# Fitting an antibody Fv to the helices and loop of SdhE

A tyrosine on a helix, one turn from a second tyrosine that begins a loop, is the landmark of this site. The target was the FAD assembly factor SdhE from Candidatus Pelagibacteraceae. All structures and binding effects here came from computation rather than measurement.

Target sequence: MDSNRQNLINKIKYRAQYRGTKEMDLFVYKFVNEIVENLNLEELEDLNKLINLGDEELIKISESKDNQNLSKVIIKLREFKEKY

Starting Fv: VH: QVQLVQSGAEVKKPGSSVKVSCKASGGSINNFQVSWVRQAPGQGLEWMGWIAAKFDITNYAQKFQGRVIITADESSNTAYMELNSLKSEDTAVYYCAKMAPVTVTEEYPSPDDAFDIWGQGTMVTVSS VL: DIVLTQTPLSLPVSLGDQASISCRSSQSLVDSNGNNYLHWYLQKPGQSPKLLIYKASNRASGVPDRFSGSGSGTDFTLKISRVEAEDLGVYFCSQGYKRPPYTFGAGTKLELK

Modelled complex:
Amino acid sequence: MDSNRQNLINKIKYRAQYRGTKEMDLFVYKFVNEIVENLNLEELEDLNKLINLGDEELIKISESKDNQNLSKVIIKLREFKEKY
Amino acid sequence: QVQLVQSGAEVKKPGSSVKVSCKASGGSINNFQVSWVRQAPGQGLEWMGWIAAKFDITNYAQKFQGRVIITADESSNTAYMELNSLKSEDTAVYYCAKMAPVTVTEEYPSPDDAFDIWGQGTMVTVSS
Amino acid sequence: DIVLTQTPLSLPVSLGDQASISCRSSQSLVDSNGNNYLHWYLQKPGQSPKLLIYKASNRASGVPDRFSGSGSGTDFTLKISRVEAEDLGVYFCSQGYKRPPYTFGAGTKLELK
Repeated sequence: MDSNRQNLINKIKYRAQYRGTKEMDLFVYKFVNEIVENLNLEELEDLNKLINLGDEELIKISESKDNQNLSKVIIKLREFKEKY
Repeated sequence: QVQLVQSGAEVKKPGSSVKVSCKASGGSINNFQVSWVRQAPGQGLEWMGWIAAKFDITNYAQKFQGRVIITADESSNTAYMELNSLKSEDTAVYYCAKMAPVTVTEEYPSPDDAFDIWGQGTMVTVSS
Repeated sequence: DIVLTQTPLSLPVSLGDQASISCRSSQSLVDSNGNNYLHWYLQKPGQSPKLLIYKASNRASGVPDRFSGSGSGTDFTLKISRVEAEDLGVYFCSQGYKRPPYTFGAGTKLELK
């Protein structure tokens, strides 16, 4: 068990529970919990940066049609948004 | 049982800063959130922010964003609240308080715990 | 911000009286599991606040059973069945339902007539 990876998973989950608005917090929390156990350390760092963004920026990214050089977590975010 | 002991009273001039300490005993500061709450004379309680020291995660009330810095030092088991650019309306008793365990839950919305342990308070007086 | 409105702001009593304090929230404080994130504190003169009731109706450790809390959603009540001298002070409700800011009611001063 990689304790650094697990610590980062726990931090990401904790942060997702203590965000800002009611509806956006529920969306982010569900998204994180769907994917977090299947990410490697680099992808987890990407997820951590992503969920630290403000609500407006996160919504912008989730709705963007720019398909160049997308990270795995951004791809997953767009997929989650479509089915949410 | 956790206890929180705060630093002594301070008298400050407008425009200066204050840094209040909150030393925990009977438990590690890494195991719970520490909040800071203030109470102006004859007034109610106003939440300022919290820290989850285990993860170095902070959250500040919008009113204090940019003026408050909350930190923790795990080796001394102490949390700190620094308030900058002091004004006369910052005259208050400042409390630290223990809240939610630093754990994740499977449920959302996450249940927040109450402020179950409070420090004794630190009077900060801002006057010219 | 969630606004908590306490009534009354001052409650004069005689020892042995029943007392009732109201806290109304501008937004619902109940989660999908039925938990209400409304808490009650007592601040005695010269002291820090002390937790009395958490999640609307649960007495904190060491709190006598003459204190009871009730209510759900937006309307909450703290009752004291027989006021004792040690109960005098200011009672605050607070909400911890979700993320910041956490907020408090203005307080109810329980004092002798």

HC and LC mark the antibody's heavy and light chains, each numbered sequentially. The starting Fv was the first running best.

## Step 1

In HC P101->S + HC D112->N + LC Y102->W, the proline had grazed target Y14, the tyrosine had grazed target Y18, and the aspartate had no steady contact. Predicted affinity fell sharply. No reliable pose emerged, and such faint original contacts do not explain why.

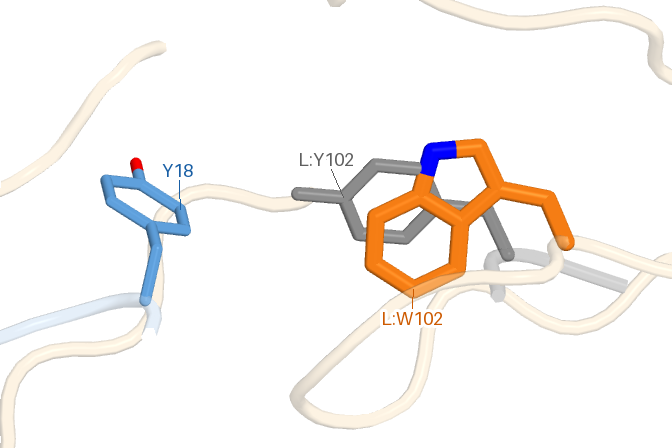
LC Y102->W beside target Y18, with the old side chain gray, the new one orange and target residues blue. Each close-up shows one of several predicted models, with close polar atoms joined by dashes; a bond that most other predictions lack is treated as absent in the text.

## Step 2

HC E107->D + HC S110->A + LC R99->D changed residues that only brushed the target, at Q17/Y29, Q17/Y18 and G20/D25 respectively. The set was predicted to impair binding severely. The pose was uncertain, but an aspartate near target D25 could have been repelled.

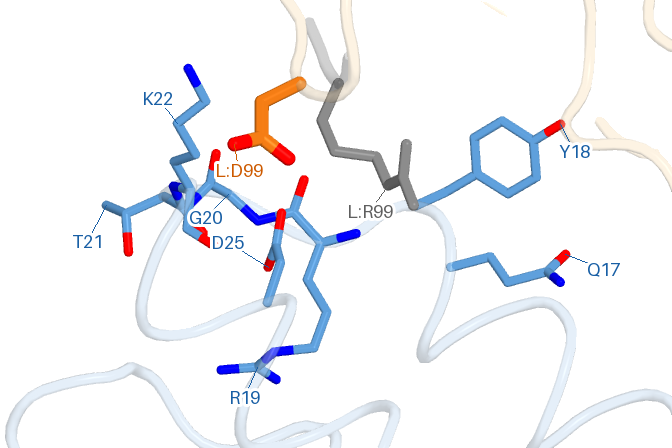
LC R99->D overlaid on the earlier pose, with target Q17 through K22 and D25.

## Step 3

Next came HC A52->I + HC T105->A + HC Y108->F. A52 had rested on target Y14, T105 had backbone hydrogen bonds to target Q17 and Y29, and Y108 lay against target Q17, D25, L26 and Y29. Predicted affinity dropped steeply, with no trustworthy pose. Isoleucine may have crowded Y14, though it was not tested alone.

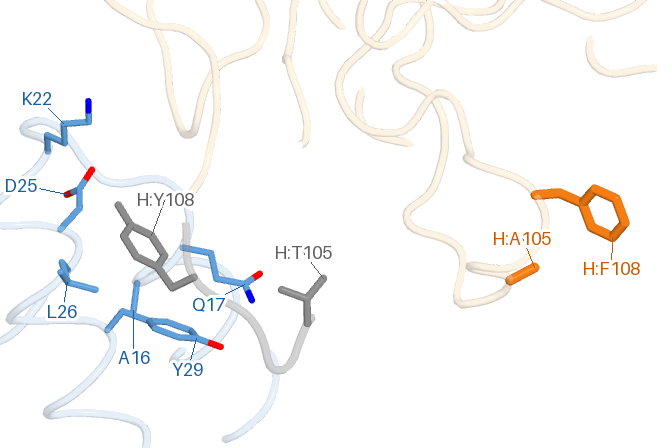
HC Y108->F + HC T105->A overlaid on the earlier pose, near target Q17, D25, L26 and Y29.

## Step 4

HC F55->A + HC I57->W + LC K98->Q altered two CDR-H2 residues and a lysine with no steady contact. F55 had covered target N10, K11 and Y14, and I57 target K11 and R15. The mutations were predicted to destabilize the complex greatly. No dependable pose remained; plausibly, alanine removed a broad packing surface that tryptophan could not replace.

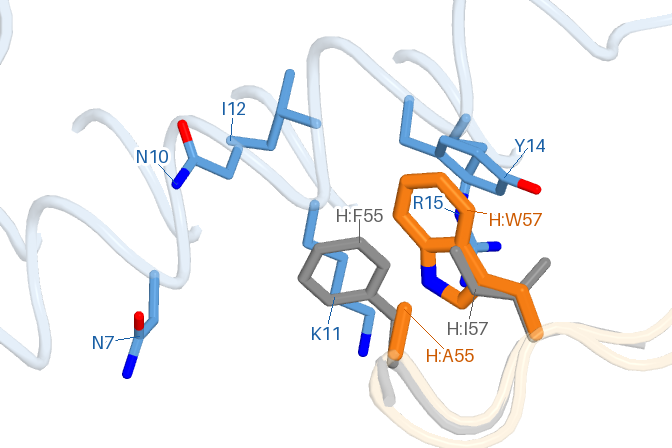
HC I57->W + HC F55->A overlaid on the earlier pose, near target N10, K11, Y14 and R15.

## Step 5

HC F55->L + HC I57->R + LC S28->R revisited that helix-covering pair and changed a non-contacting serine. Predicted affinity fell far below the running best, without a credible pose. Arginine near target K11 and R15 risks repulsion, but steps 4 and 5 both removed the F55 ring and I57, suggesting a shared packing problem.

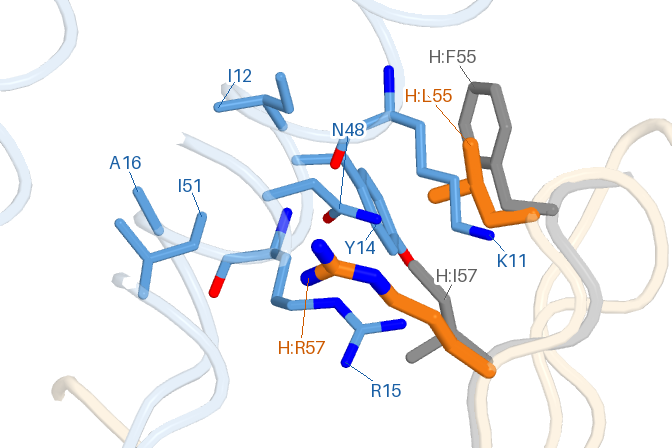
HC F55->L + HC I57->R overlaid on the earlier pose, near target K11, Y14 and R15.

## Step 6

In HC A100->N + HC Y108->F + LC P100->A, A100 had skimmed target Y18, Y108 lay against target Q17, D25, L26 and Y29, and P100 had no steady contact. The combination was predicted to improve binding and became the running best.

HC N100 now packed against Y18, while F108 kept L26 and Y29. Target K22 gained a salt bridge from HC D113 and a backbone hydrogen bond from HC P111, and LC S32 gained one to target E23. HC W50 lost target Y14, and HC E106 its bond to Y29. Better engagement around K22 probably outweighed those losses. Phenylalanine at HC 108 thus seems unlikely to explain step 3 alone.

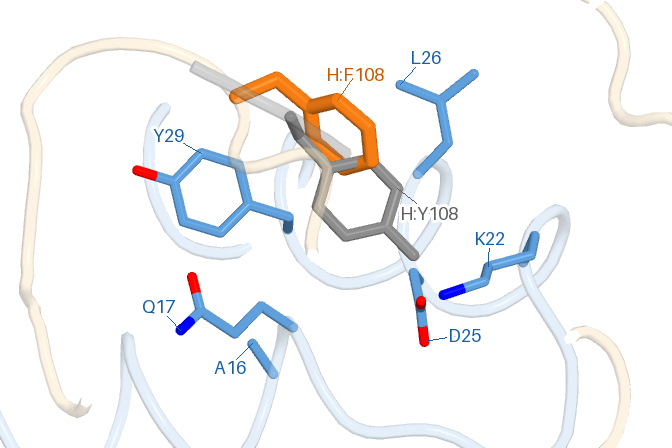
HC Y108->F near target Q17, D25, L26 and Y29.

## Step 7

HC F108->Y + LC V30->L + LC K98->D followed. F108 had touched target L26 and Y29, V30 nothing steadily, and K98 target G20 only lightly. Predicted affinity rose, and all three mutations were carried forward.

The restored tyrosine hydrogen-bonded to target D25 and packed against D25, L26 and Y29. L30 stayed out of contact, and D98 brushed target G20 and T21. The hydroxyl may have helped, as may replacing a positive charge with a negative one near target R19 and K22.

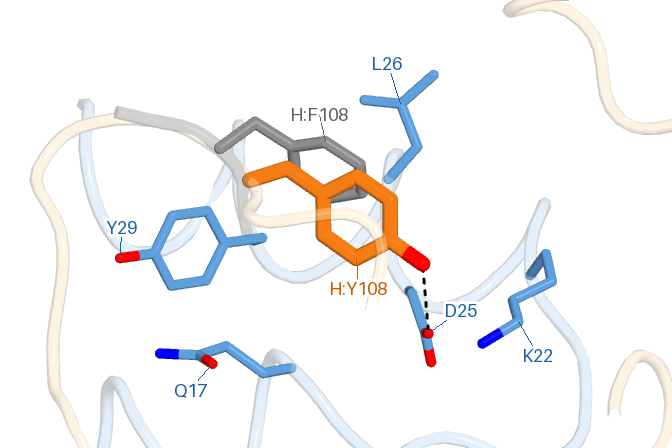
HC F108->Y near target D25, L26 and Y29.

## Step 8

HC E106->V + HC D112->R + HC D113->S removed three CDR-H3 acids. E106 had grazed target Y29 and N33, D112 had no steady partner, and D113 formed the salt bridge with target K22. A large fall in predicted affinity followed.

V106 packed on target N10, K13 and Y14, and R112 paired with target D25 but sat near K22. S113 lost contact, and other CDR-H3 contacts with target Q17 and Y18 vanished. Trading attraction to K22 for repulsion likely contributed.

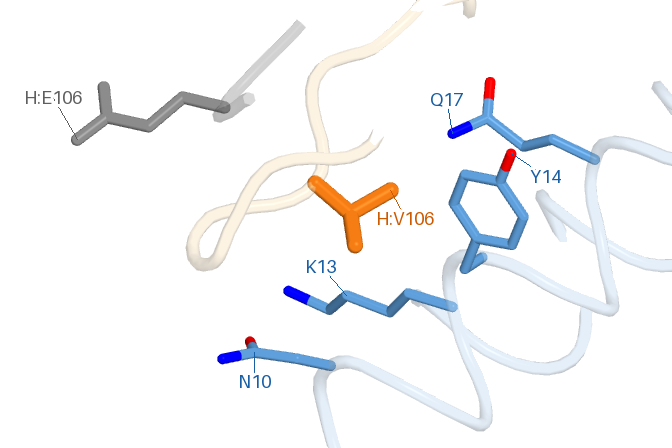
HC E106->V near target N10, K13, Y14 and Q17, with the old binder overlaid on the new pose.

## Step 9

In HC V104->E + HC T105->D + HC E106->D, V104 had leaned on target N10 and K13, T105 had a backbone hydrogen bond to target Y29, and E106 grazed target Y29 and N33. These mutations were predicted to stabilize the complex, giving a new running best.

E104 hydrogen-bonded to N10, D105 had no steady contact, and D106 took over the backbone bond to Y29. The LC gained contacts with target T21, K22 and E23, while HC Y108 let go of target D25 and HC T103 of target Q17. Added negative charge may have suited the lysine-rich helix, although no new salt bridge appeared.

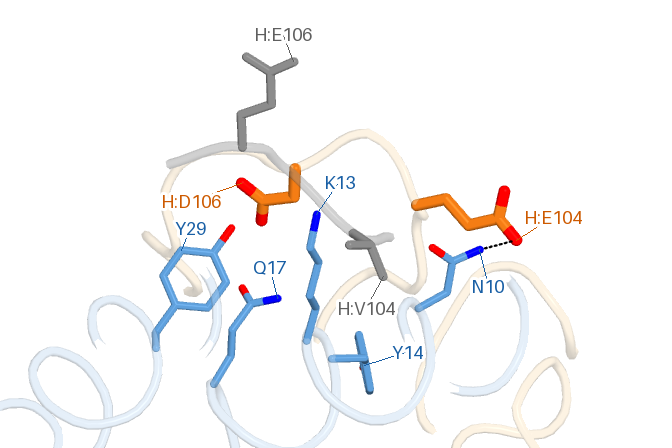
HC V104->E + HC E106->D near target N10, K13 and Y29.

## Step 10

In HC D56->R + LC G96->E + LC Y97->D, D56 had brushed target K11 and G96 target K22. Y97 lay against target T21 and K22, sharing a backbone hydrogen bond with K22. Predicted affinity plunged, and no convincing pose was found. Losing the ring against the loop, or placing arginine near K11, could have been responsible.

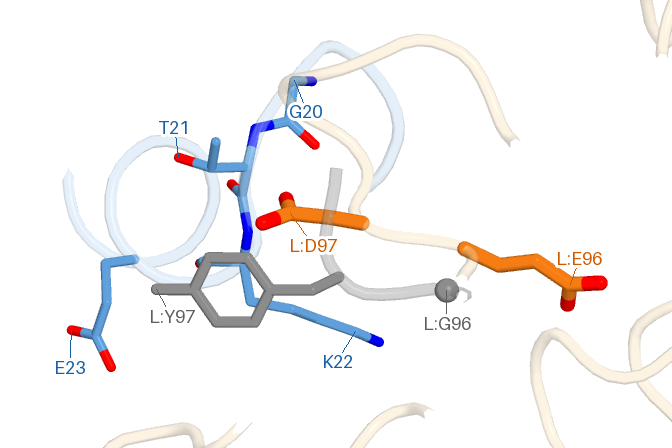
LC Y97->D + LC G96->E overlaid on the earlier pose, beside target G20 through E23.

## Step 11

In HC Q33->D + HC A52->P + LC R99->N, Q33 had hydrogen-bonded to target Y14 and A52 had rested on it. R99 by now bonded to the target backbone at Q17 and G20, packed against target Y18 and K22 despite the lysine's like charge, and salt-bridged target D25. The trio was predicted to impair binding heavily.

D33 and P52 preserved their Y14 contacts, but N99 made just a hydrogen bond to the Y18 backbone. CDR-H3 also lost contacts with target Q17, K22 and L26. Losing arginine's reach and charge is the likeliest explanation.

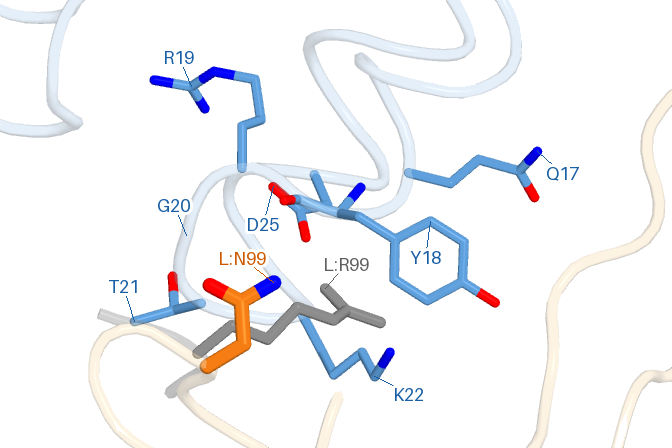
LC R99->N with target Q17 through K22 and D25.

## Step 12

HC Q33->I + LC D98->H + LC A100->V replaced the hydrogen-bond partner of target Y14, a residue packed on target T21, and one skimming target R19. The complex was predicted to be much less stable.

I33 hardly reached Y14, H98 kept T21, and V100 met target G20. The pose shifted, forming new contacts but pulling HC W50 and N100 off target Y18 and HC V102 off Y14. The lost hydrogen bond or added LC bulk may have unseated it.

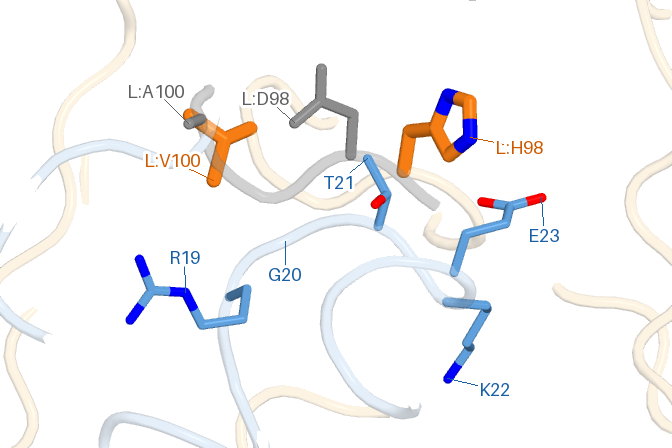
LC D98->H + LC A100->V beside target R19 through E23.

## Step 13

Before HC P101->E + LC G96->D + LC D98->Y, P101 had a backbone hydrogen bond to target Y14, G96 grazed target K22, and D98 packed on target T21. Predicted affinity fell a long way.

D96 gained a salt bridge to K22 and Y98 kept T21, but E101 lost contact, and HC N100 and P111 left target Y18. Proline may have held CDR-H3 in shape, which would also fit step 1.

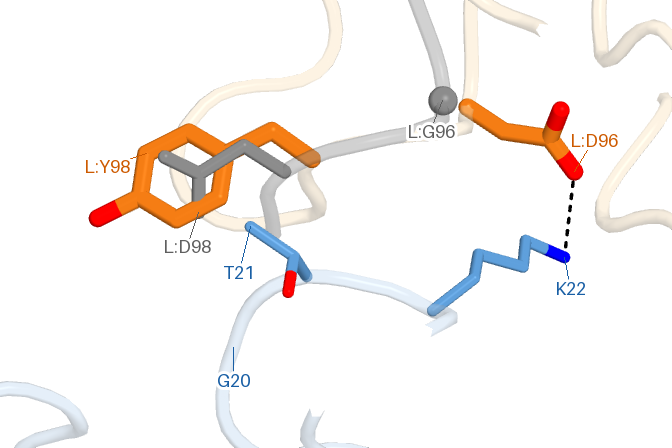
LC D98->Y + LC G96->D beside target G20, T21 and K22.

## Step 14

In HC P109->N + HC P111->D + LC R99->N, P109 had rested on target Q17, and P111 on target Y18 with a backbone bond to target K22. R99 spanned the loop and reached target D25. Binding was predicted to suffer badly, with no reliable pose. Removing two prolines may have loosened CDR-H3, compounding the arginine's loss.

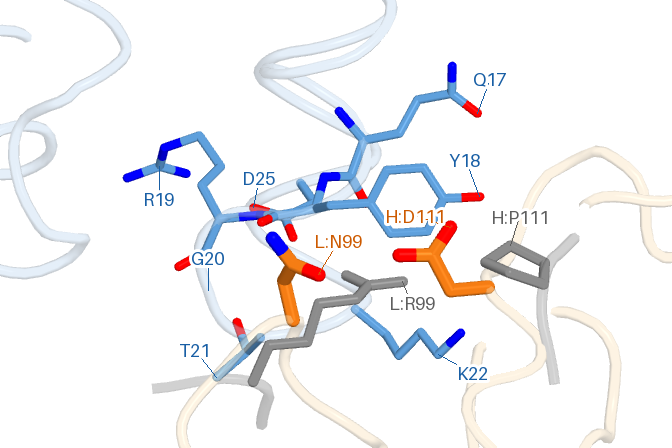
LC R99->N + HC P111->D overlaid on the earlier pose, with target Q17 through K22 and D25.

## Step 15

HC Q33->M + HC N100->L + LC Y37->D changed residues that had hydrogen-bonded to target Y14, packed on target Y18 and packed on target K22, respectively. Predicted affinity fell.

M33 packed on Y14 without the hydrogen bond, L100 lost contact, and HC D106 lost its bond to target Y29. LC D37 and D31 both salt-bridged K22, apparently too little compensation.

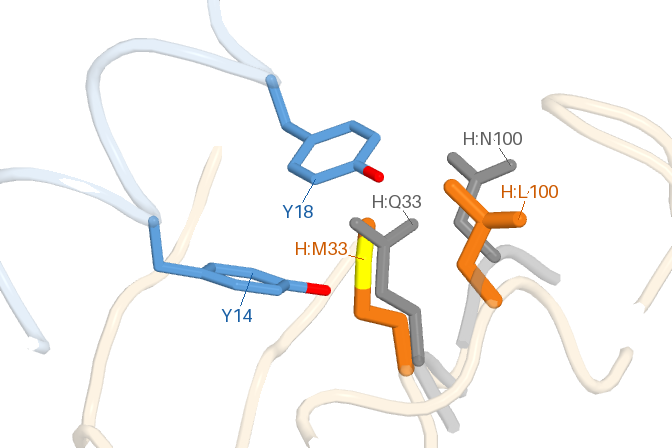
HC Q33->M + HC N100->L beside target Y14 and Y18.

## The resulting design

The best design was that of step 9, carrying HC A100->N + HC V104->E + HC T105->D + HC E106->D + LC V30->L + LC K98->D + LC P100->A. Its predicted binding was far better than the start's, with moderate confidence in the interface.

Final Fv: VH: QVQLVQSGAEVKKPGSSVKVSCKASGGSINNFQVSWVRQAPGQGLEWMGWIAAKFDITNYAQKFQGRVIITADESSNTAYMELNSLKSEDTAVYYCAKMNPVTEDDEYPSPDDAFDIWGQGTMVTVSS VL: DIVLTQTPLSLPVSLGDQASISCRSSQSLLDSNGNNYLHWYLQKPGQSPKLLIYKASNRASGVPDRFSGSGSGTDFTLKISRVEAEDLGVYFCSQGYDRAPYTFGAGTKLELK

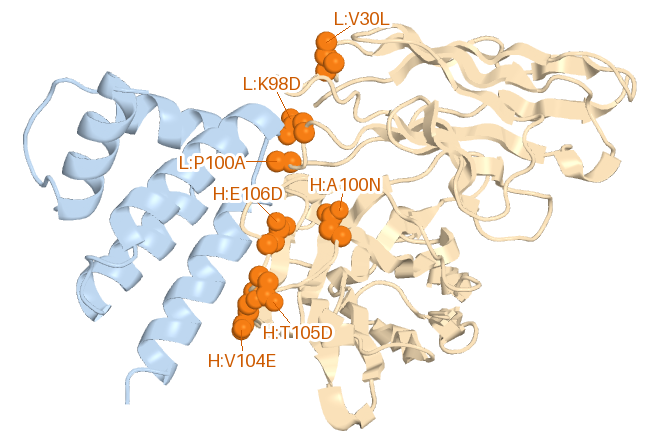
The final complex, with the target pale blue, the binder pale orange and side chains differing from the start as orange spheres.

## What this target wants

Mutations came in groups, so individual preferences are inferences. Around target Y14, the predictions favored a hydrogen-bonding HC Q33, a small HC A52, and hydrophobic cover from HC W50, F55, I57 and V102. Target Y18 was held by HC W50, N100 and P111, with the CDR-H3 prolines probably supplying shape. Acids suited HC 104 to 106, and an aromatic HC 108 met target L26.

At the target loop, the predictions favored LC Y37 and Y97 against K22, HC D113 for its charge, and a long, positive LC R99 reaching D25. They argued against shortening that arginine, replacing the CDR-H3 prolines, or adding positive charge near target K11 and R15. Extra salt bridges to K22 did not rescue designs that gave up packing on Y18.